Mutating a minibinder against an XRE family transcriptional regulator

The target is an XRE family transcriptional regulator from Streptomycetaceae, possibly a single domain of it.

Target sequence: MTALPDDRELLKMAQRGMTHEEIGNLYGVTKQAVNKRLRALGYSSKPIARAVAELLPWDVEKEHRKALRYVNLRYWMRMQLGDEEVPAVRQRDGRNYAYLLAVKEVVLDYDAATGWSEVPRQPSDGRLAIRWPADAPEPSEEARKALELPEV

Starting binder: SKLERIIKELIPMIPGVLTHLLALIAKAIEAGGNVSKEEAQAIKDDATMLGDLISTLYDTVMKWIEEKRKAN

Predicted starting complex, target first:
Amino acid sequence: MTALPDDRELLKMAQRGMTHEEIGNLYGVTKQAVNKRLRALGYSSKPIARAVAELLPWDVEKEHRKALRYVNLRYWMRMQLGDEEVPAVRQRDGRNYAYLLAVKEVVLDYDAATGWSEVPRQPSDGRLAIRWPADAPEPSEEARKALELPEV
Amino acid sequence: SKLERIIKELIPMIPGVLTHLLALIAKAIEAGGNVSKEEAQAIKDDATMLGDLISTLYDTVMKWIEEKRKAN
């Protein structure tokens, strides 16, 4: 129980979509140990940075993609999903933005015509960082995890 | 107090947002104002975020002061 499986089995788990934390929990090791072992094997998962955008319910226009609020939301999401490749400065930026949303008691909202806004939270938002559109499919479990705000 | 803790956490966020905004503005000045639509939007969004931080800090400080008055 104290050691990771052989290289082939470890790679199969990662390729099947198990997170490094899930693998670590299974074998009683830290997610950092799993990440280190996988990097030593040359494994490179699909960038979580691209994956987090796919968890969101919006089709964000090119002109709106550089907004600091959107950039920092995605850094927060990457951190929540265990992306250890987020630089320390960007980890701070993402955490600070998520904390700001929680303190202000707002959610981030998006409209393709008008761009980004922050609106007062309502009970249906739960602990999400964003206003999930009523006409979109319910957020996946992974999206809920990535979008969960910190406690204040 | 909880409000005092929030104040202490908000203050250090301001330099980072301000530095990022000022870098965008400096780049725009260097380009003589010839910035892309995306760059102009980023300036607007950074300025909005900075304003929100300052407003939130102000509101939190005023709530903290009122809390101290009511404790008398």

Every structure and binding effect here is a computer prediction, not a measurement.

1. Q: Is the binder mutant L10T, Q41H worth synthesizing for tighter binding? A: Probably not; predicted binding looks unchanged. L10T puts a small polar side chain in the first helix, and Q41H adds a ring to the second. Neither the starting binder nor the mutant can be placed reliably on the target, so there are no contacts to compare. The starting binder remains the template, meaning the best design so far, on which each mutant is built.

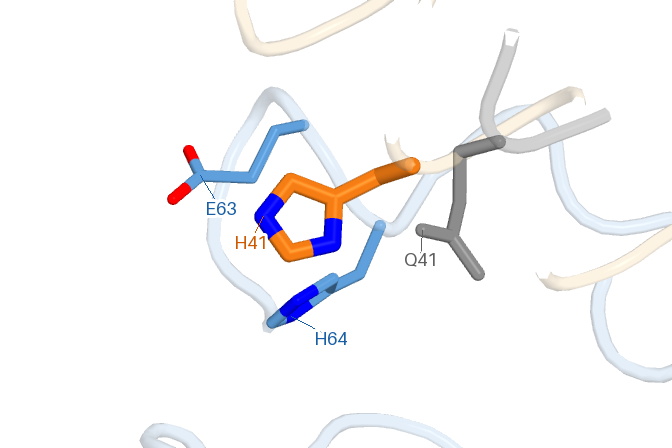
Q41H near target E63 and H64, with the old side chain in gray, the new one in orange and target residues in blue. Each close-up shows one of several predicted models, with close polar atoms joined by dashes; the text goes by what most predictions agree on, which may be fewer bonds.

2. Q: Gain, loss or no change from A23G? A: No change is predicted. Glycine removes a methyl group from the first helix and generally makes a helix more flexible. The binding mode stays uncertain, and the template keeps A23.

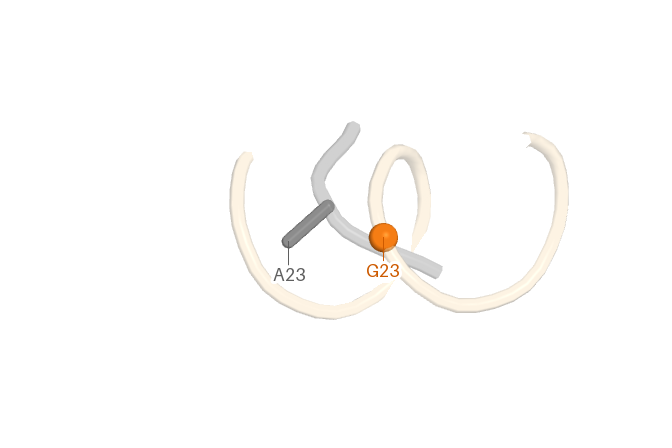
A23G, with no target residue close enough to be drawn.

3. Q: Does L10F give better affinity than the template has? A: No, predicted affinity is about equal. A larger, aromatic side chain in the first helix does not settle the binder onto the target, just as the smaller threonine in mutant 1 did not. L10 stays.

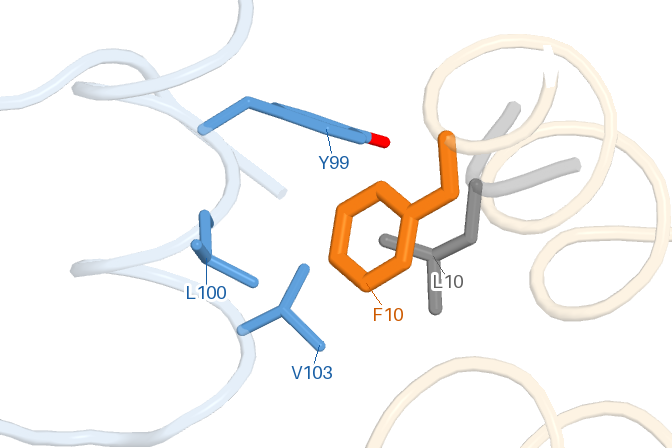
L10F near target Y99, L100 and V103.

4. Q: Is I6T worth making for tighter binding? A: Probably not; modelled binding looks the same. Threonine keeps isoleucine's branched shape at this first-helix position but is shorter and more polar. With the binder's placement still unresolved, this says little about what position 6 prefers, and I6 stays.

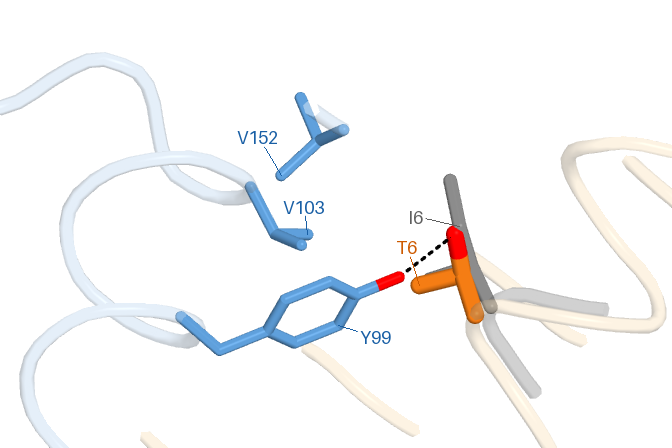
I6T near target Y99, V103 and V152.

5. Q: Gain, loss or no change from K2E with L53N? A: A predicted loss. K2E reverses a charge at the start of the first helix, while L53N makes a hydrophobic position in the second helix polar. Neither design has trustworthy contacts to explain the drop, and either mutation could be responsible. Both are discarded.

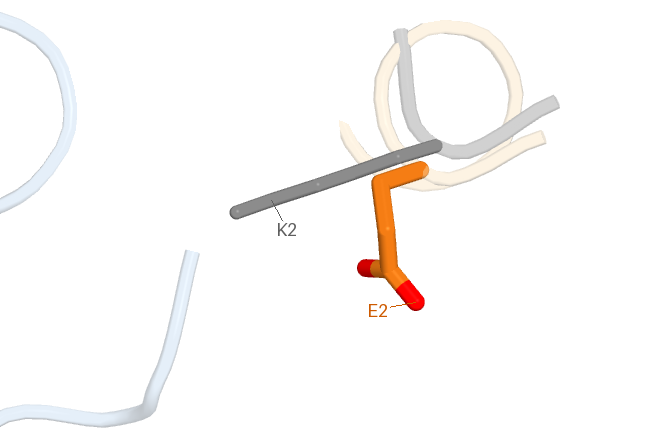
K2E in superimposed models, with no target residue close enough to be drawn.

6. Q: Does M49I with L53K improve on the template's affinity? A: No, predicted affinity is poorer. In the second helix, a flexible methionine becomes a stiffer, branched residue and a leucine becomes charged. No dependable binding mode emerges. This mutant and the previous one both give up L53, which hints that its hydrophobic side chain matters, though neither tests it alone. The template stands.

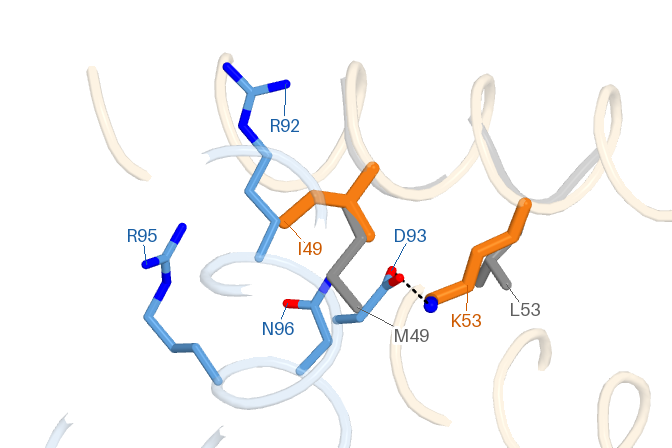
M49I and L53K in superimposed models, near target R92, D93, R95 and N96.

7. Q: Is the K2M, H20L mutant worth synthesizing? A: No, it is predicted to bind worse. Both mutations replace polar side chains in the first helix with hydrophobic ones. Placement on the target remains uncertain, so contacts cannot explain the result, and neither mutation is kept.

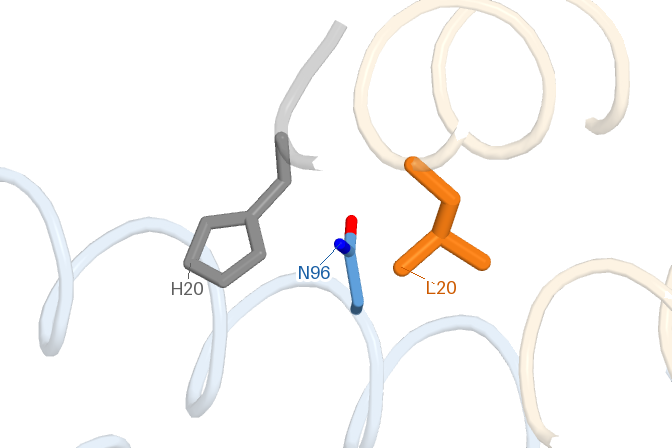
H20L in superimposed models, near target N96.

8. Q: Gain, loss or no change from M13L? A: A large predicted gain. The binder now takes up a well-defined position, with L13 in its first helix resting against the ring of target Y99. Leucine is as nonpolar as methionine but branched and less flexible, so it plausibly fits that ring more snugly and gives up less freedom in doing so. Because the mutation comes alone, the credit is its own. This mutant becomes the template.

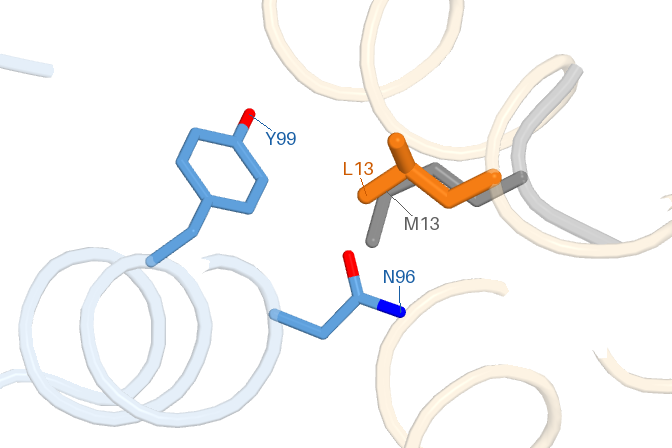
M13L in superimposed models, near target N96 and Y99.

9. Q: Does E9R with P12K give better affinity than the template has? A: Yes, predicted affinity is better. Binder E9 donates no charge partner to target Y99 but does hydrogen-bond to it, whereas R9 lies against the ring. Arginine's long chain and flat, charged tip often suit aromatic surfaces, and a positive charge may also suit nearby target E151. Position 12 has no consistent target contact either way, but replacing proline could make the first helix more regular. The credit cannot be divided, and both mutations join the template.

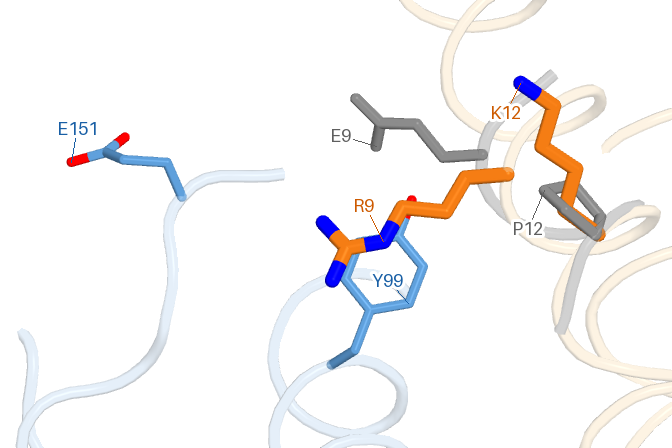
E9R and P12K near target Y99 and E151.

10. Q: Is L13Q with T48W worth making for tighter binding? A: No, it is predicted to bind far worse. In the template, L13 meets target Y99, and T48 in the second helix meets target L68. The mutant no longer has a reliable placement at all. Glutamine's polar tip may be a poor substitute for leucine against the ring, and tryptophan may be too bulky beside L68. Either could suffice, and both are dropped.

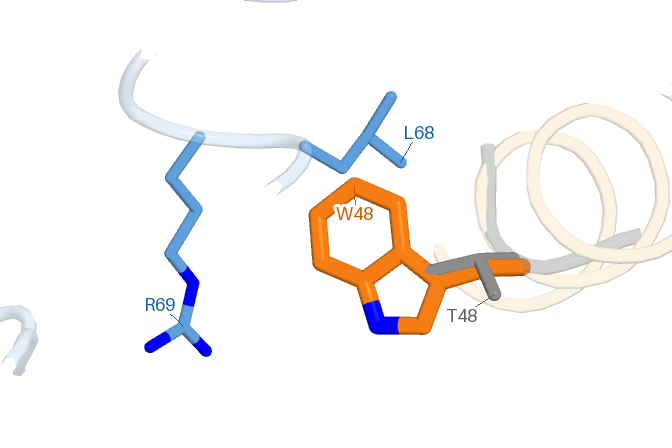
T48W in superimposed models, near target L68 and R69.

11. Q: Gain, loss or no change from I6M with R9Q? A: A predicted loss. M6 touches target V103 and V152, as I6 does, and Q9 still lies against target Y99. Elsewhere, binder K2 gains a salt bridge with target E105, while binder R5 and L13 pick up target V152 and N96, respectively. However, binder L10 loses target Y99, and binder M49 loses target D93. These exchanges do not clearly explain the result, though isoleucine's shape or arginine's charge may be missed. The template keeps I6 and R9.

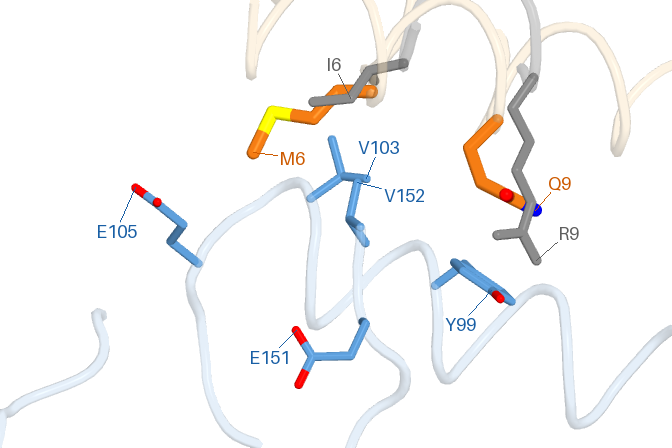
I6M and R9Q near target Y99, V103, E105, E151 and V152.

12. Q: Does H20M with T56D improve on the template's affinity? A: No, predicted affinity is far poorer. Binder H20 in the first helix sits against target V89, and T56 in the second sits against target L100 and V103. With the mutations, the binding mode becomes uncertain. Aspartate is a likely culprit, since burying a charge against hydrophobic side chains is costly. Yet H20 is also replaced in the poorer mutant 7, so its loss may contribute. Neither mutation is kept.

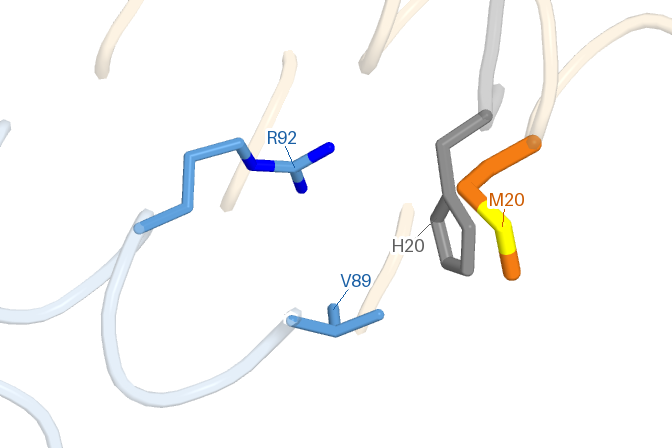
H20M in superimposed models, near target V89 and R92.

13. Q: Is the D45V, L53G mutant worth synthesizing? A: No, it is expected to bind far worse. V45 keeps aspartate's contact with target L68 and also reaches target D93, but G53 loses leucine's hold on target L100. Binder H20 shifts from target V89 to R92, forming a hydrogen bond, as binder V17 leaves R92 and binder K44 meets target L68. Glycine probably leaves a gap and loosens the second helix. That fits the other L53 replacements, although each has a companion mutation. The template is unchanged.

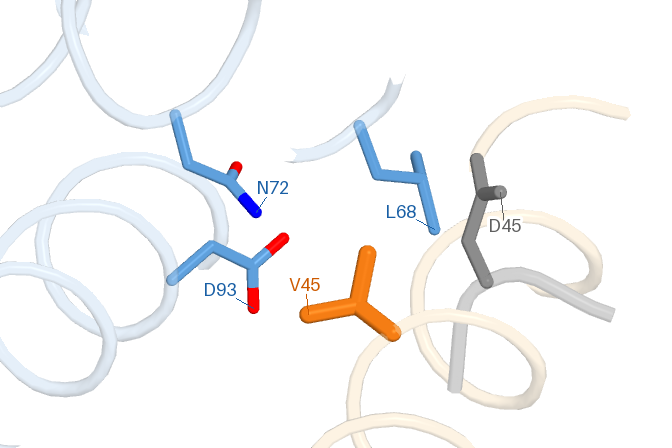
D45V near target L68, N72 and D93.

14. Q: Gain, loss or no change from P15A with D45N? A: A predicted gain, though the contacts do not show why. Position 15 makes no lasting target contact before or after, and N45 touches target L68 just as D45 does. Alanine may steady the first helix by restoring the backbone hydrogen bond that proline cannot donate. Asparagine keeps aspartate's shape while removing a negative charge near hydrophobic L68 and acidic target D93. Either or both may help, and the pair enters the template.

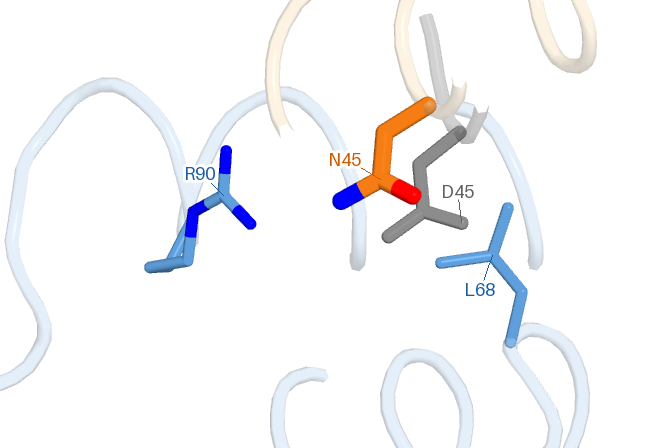
D45N near target L68 and R90.

15. Q: Does K2F give better affinity than the template has? A: No, predicted affinity is about equal. K2 only grazes V152, the target's last residue, whereas F2 makes fuller contact with it. A hydrophobic contact between two chain ends may be too exposed or mobile to add much. K2 stays.

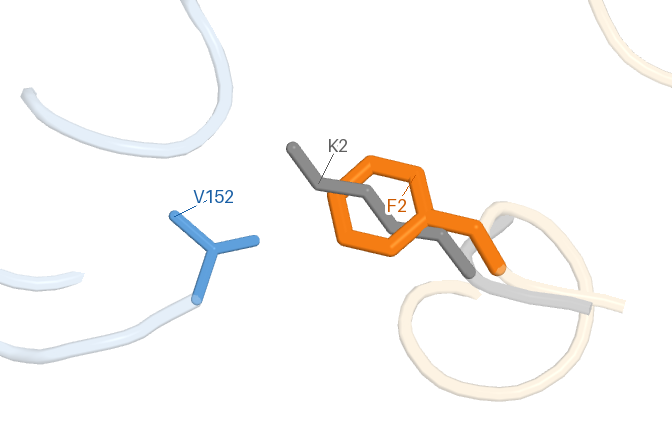
K2F near target V152.

16. Q: Is N45S worth making for tighter binding? A: Probably not; computed binding looks unchanged. N45 rests against target L68, while the shorter serine just brushes target L68 and D93. Close contact from this second-helix position therefore seems dispensable, at least with a neutral polar side chain. The template keeps N45.

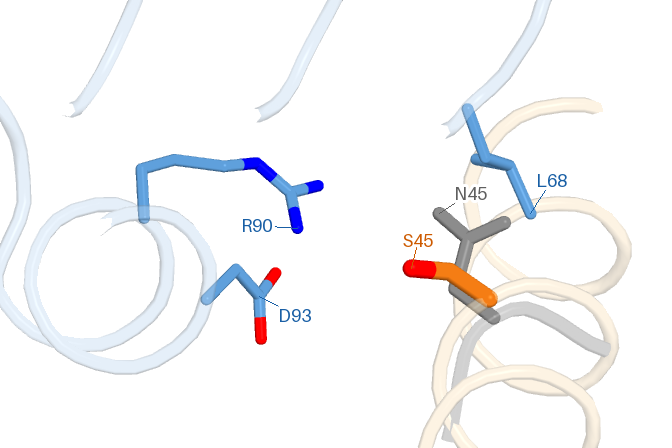
N45S near target L68, R90 and D93.

The best design overall is mutant 14, which carries E9R, P12K, M13L, P15A and D45N. It is predicted to bind far better than the starting binder, with a confidently modelled interface.

Final binder: SKLERIIKRLIKLIAGVLTHLLALIAKAIEAGGNVSKEEAQAIKNDATMLGDLISTLYDTVMKWIEEKRKAN

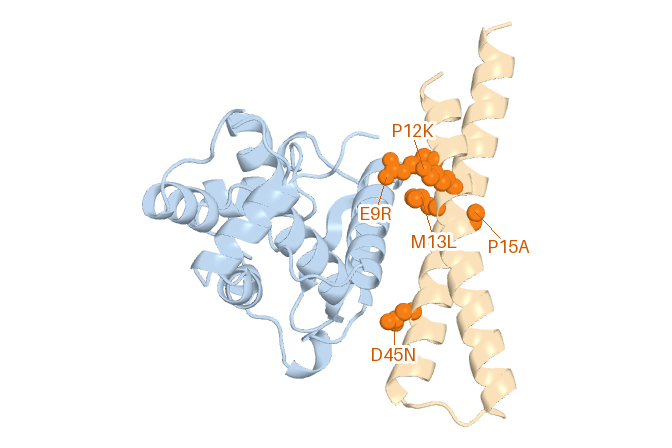
The whole final complex, with the target in pale blue, the binder in pale orange and side chains that differ from the start as orange spheres.

The predictions favor a binder whose two helices cover the target's helical surface from V89 to V103 and reach across to L68. The best-supported choice is leucine at binder position 13, against target Y99 and N96. Binder R9 and L10 also surround Y99, offering a long charged side chain and a hydrophobic one. Binder I6 covers target V103 and V152, and R5 hydrogen-bonds to the V152 backbone. Farther along, binder V17 meets target R92 and H20 meets target V89.

On the second helix, the models favor hydrophobic L53 and small, uncharged T56 against target L100, with T56 also reaching V103 and binder D52 alongside L100. Binder M49 spans target D93 and N96. Binder D46 forms a salt bridge with target R92, although it sits close to the like-charged D93. Beside target L68, modest neutral side chains appear suitable: threonine at 48, and asparagine or serine at 45.

With the caution that these lessons come from paired mutations, the predictions favor lysine and alanine over prolines at binder positions 12 and 15. They argue against a polar residue at 13, a polar residue or glycine at 53, a negative charge at 56, great bulk at 48, and hydrophobic replacements for H20.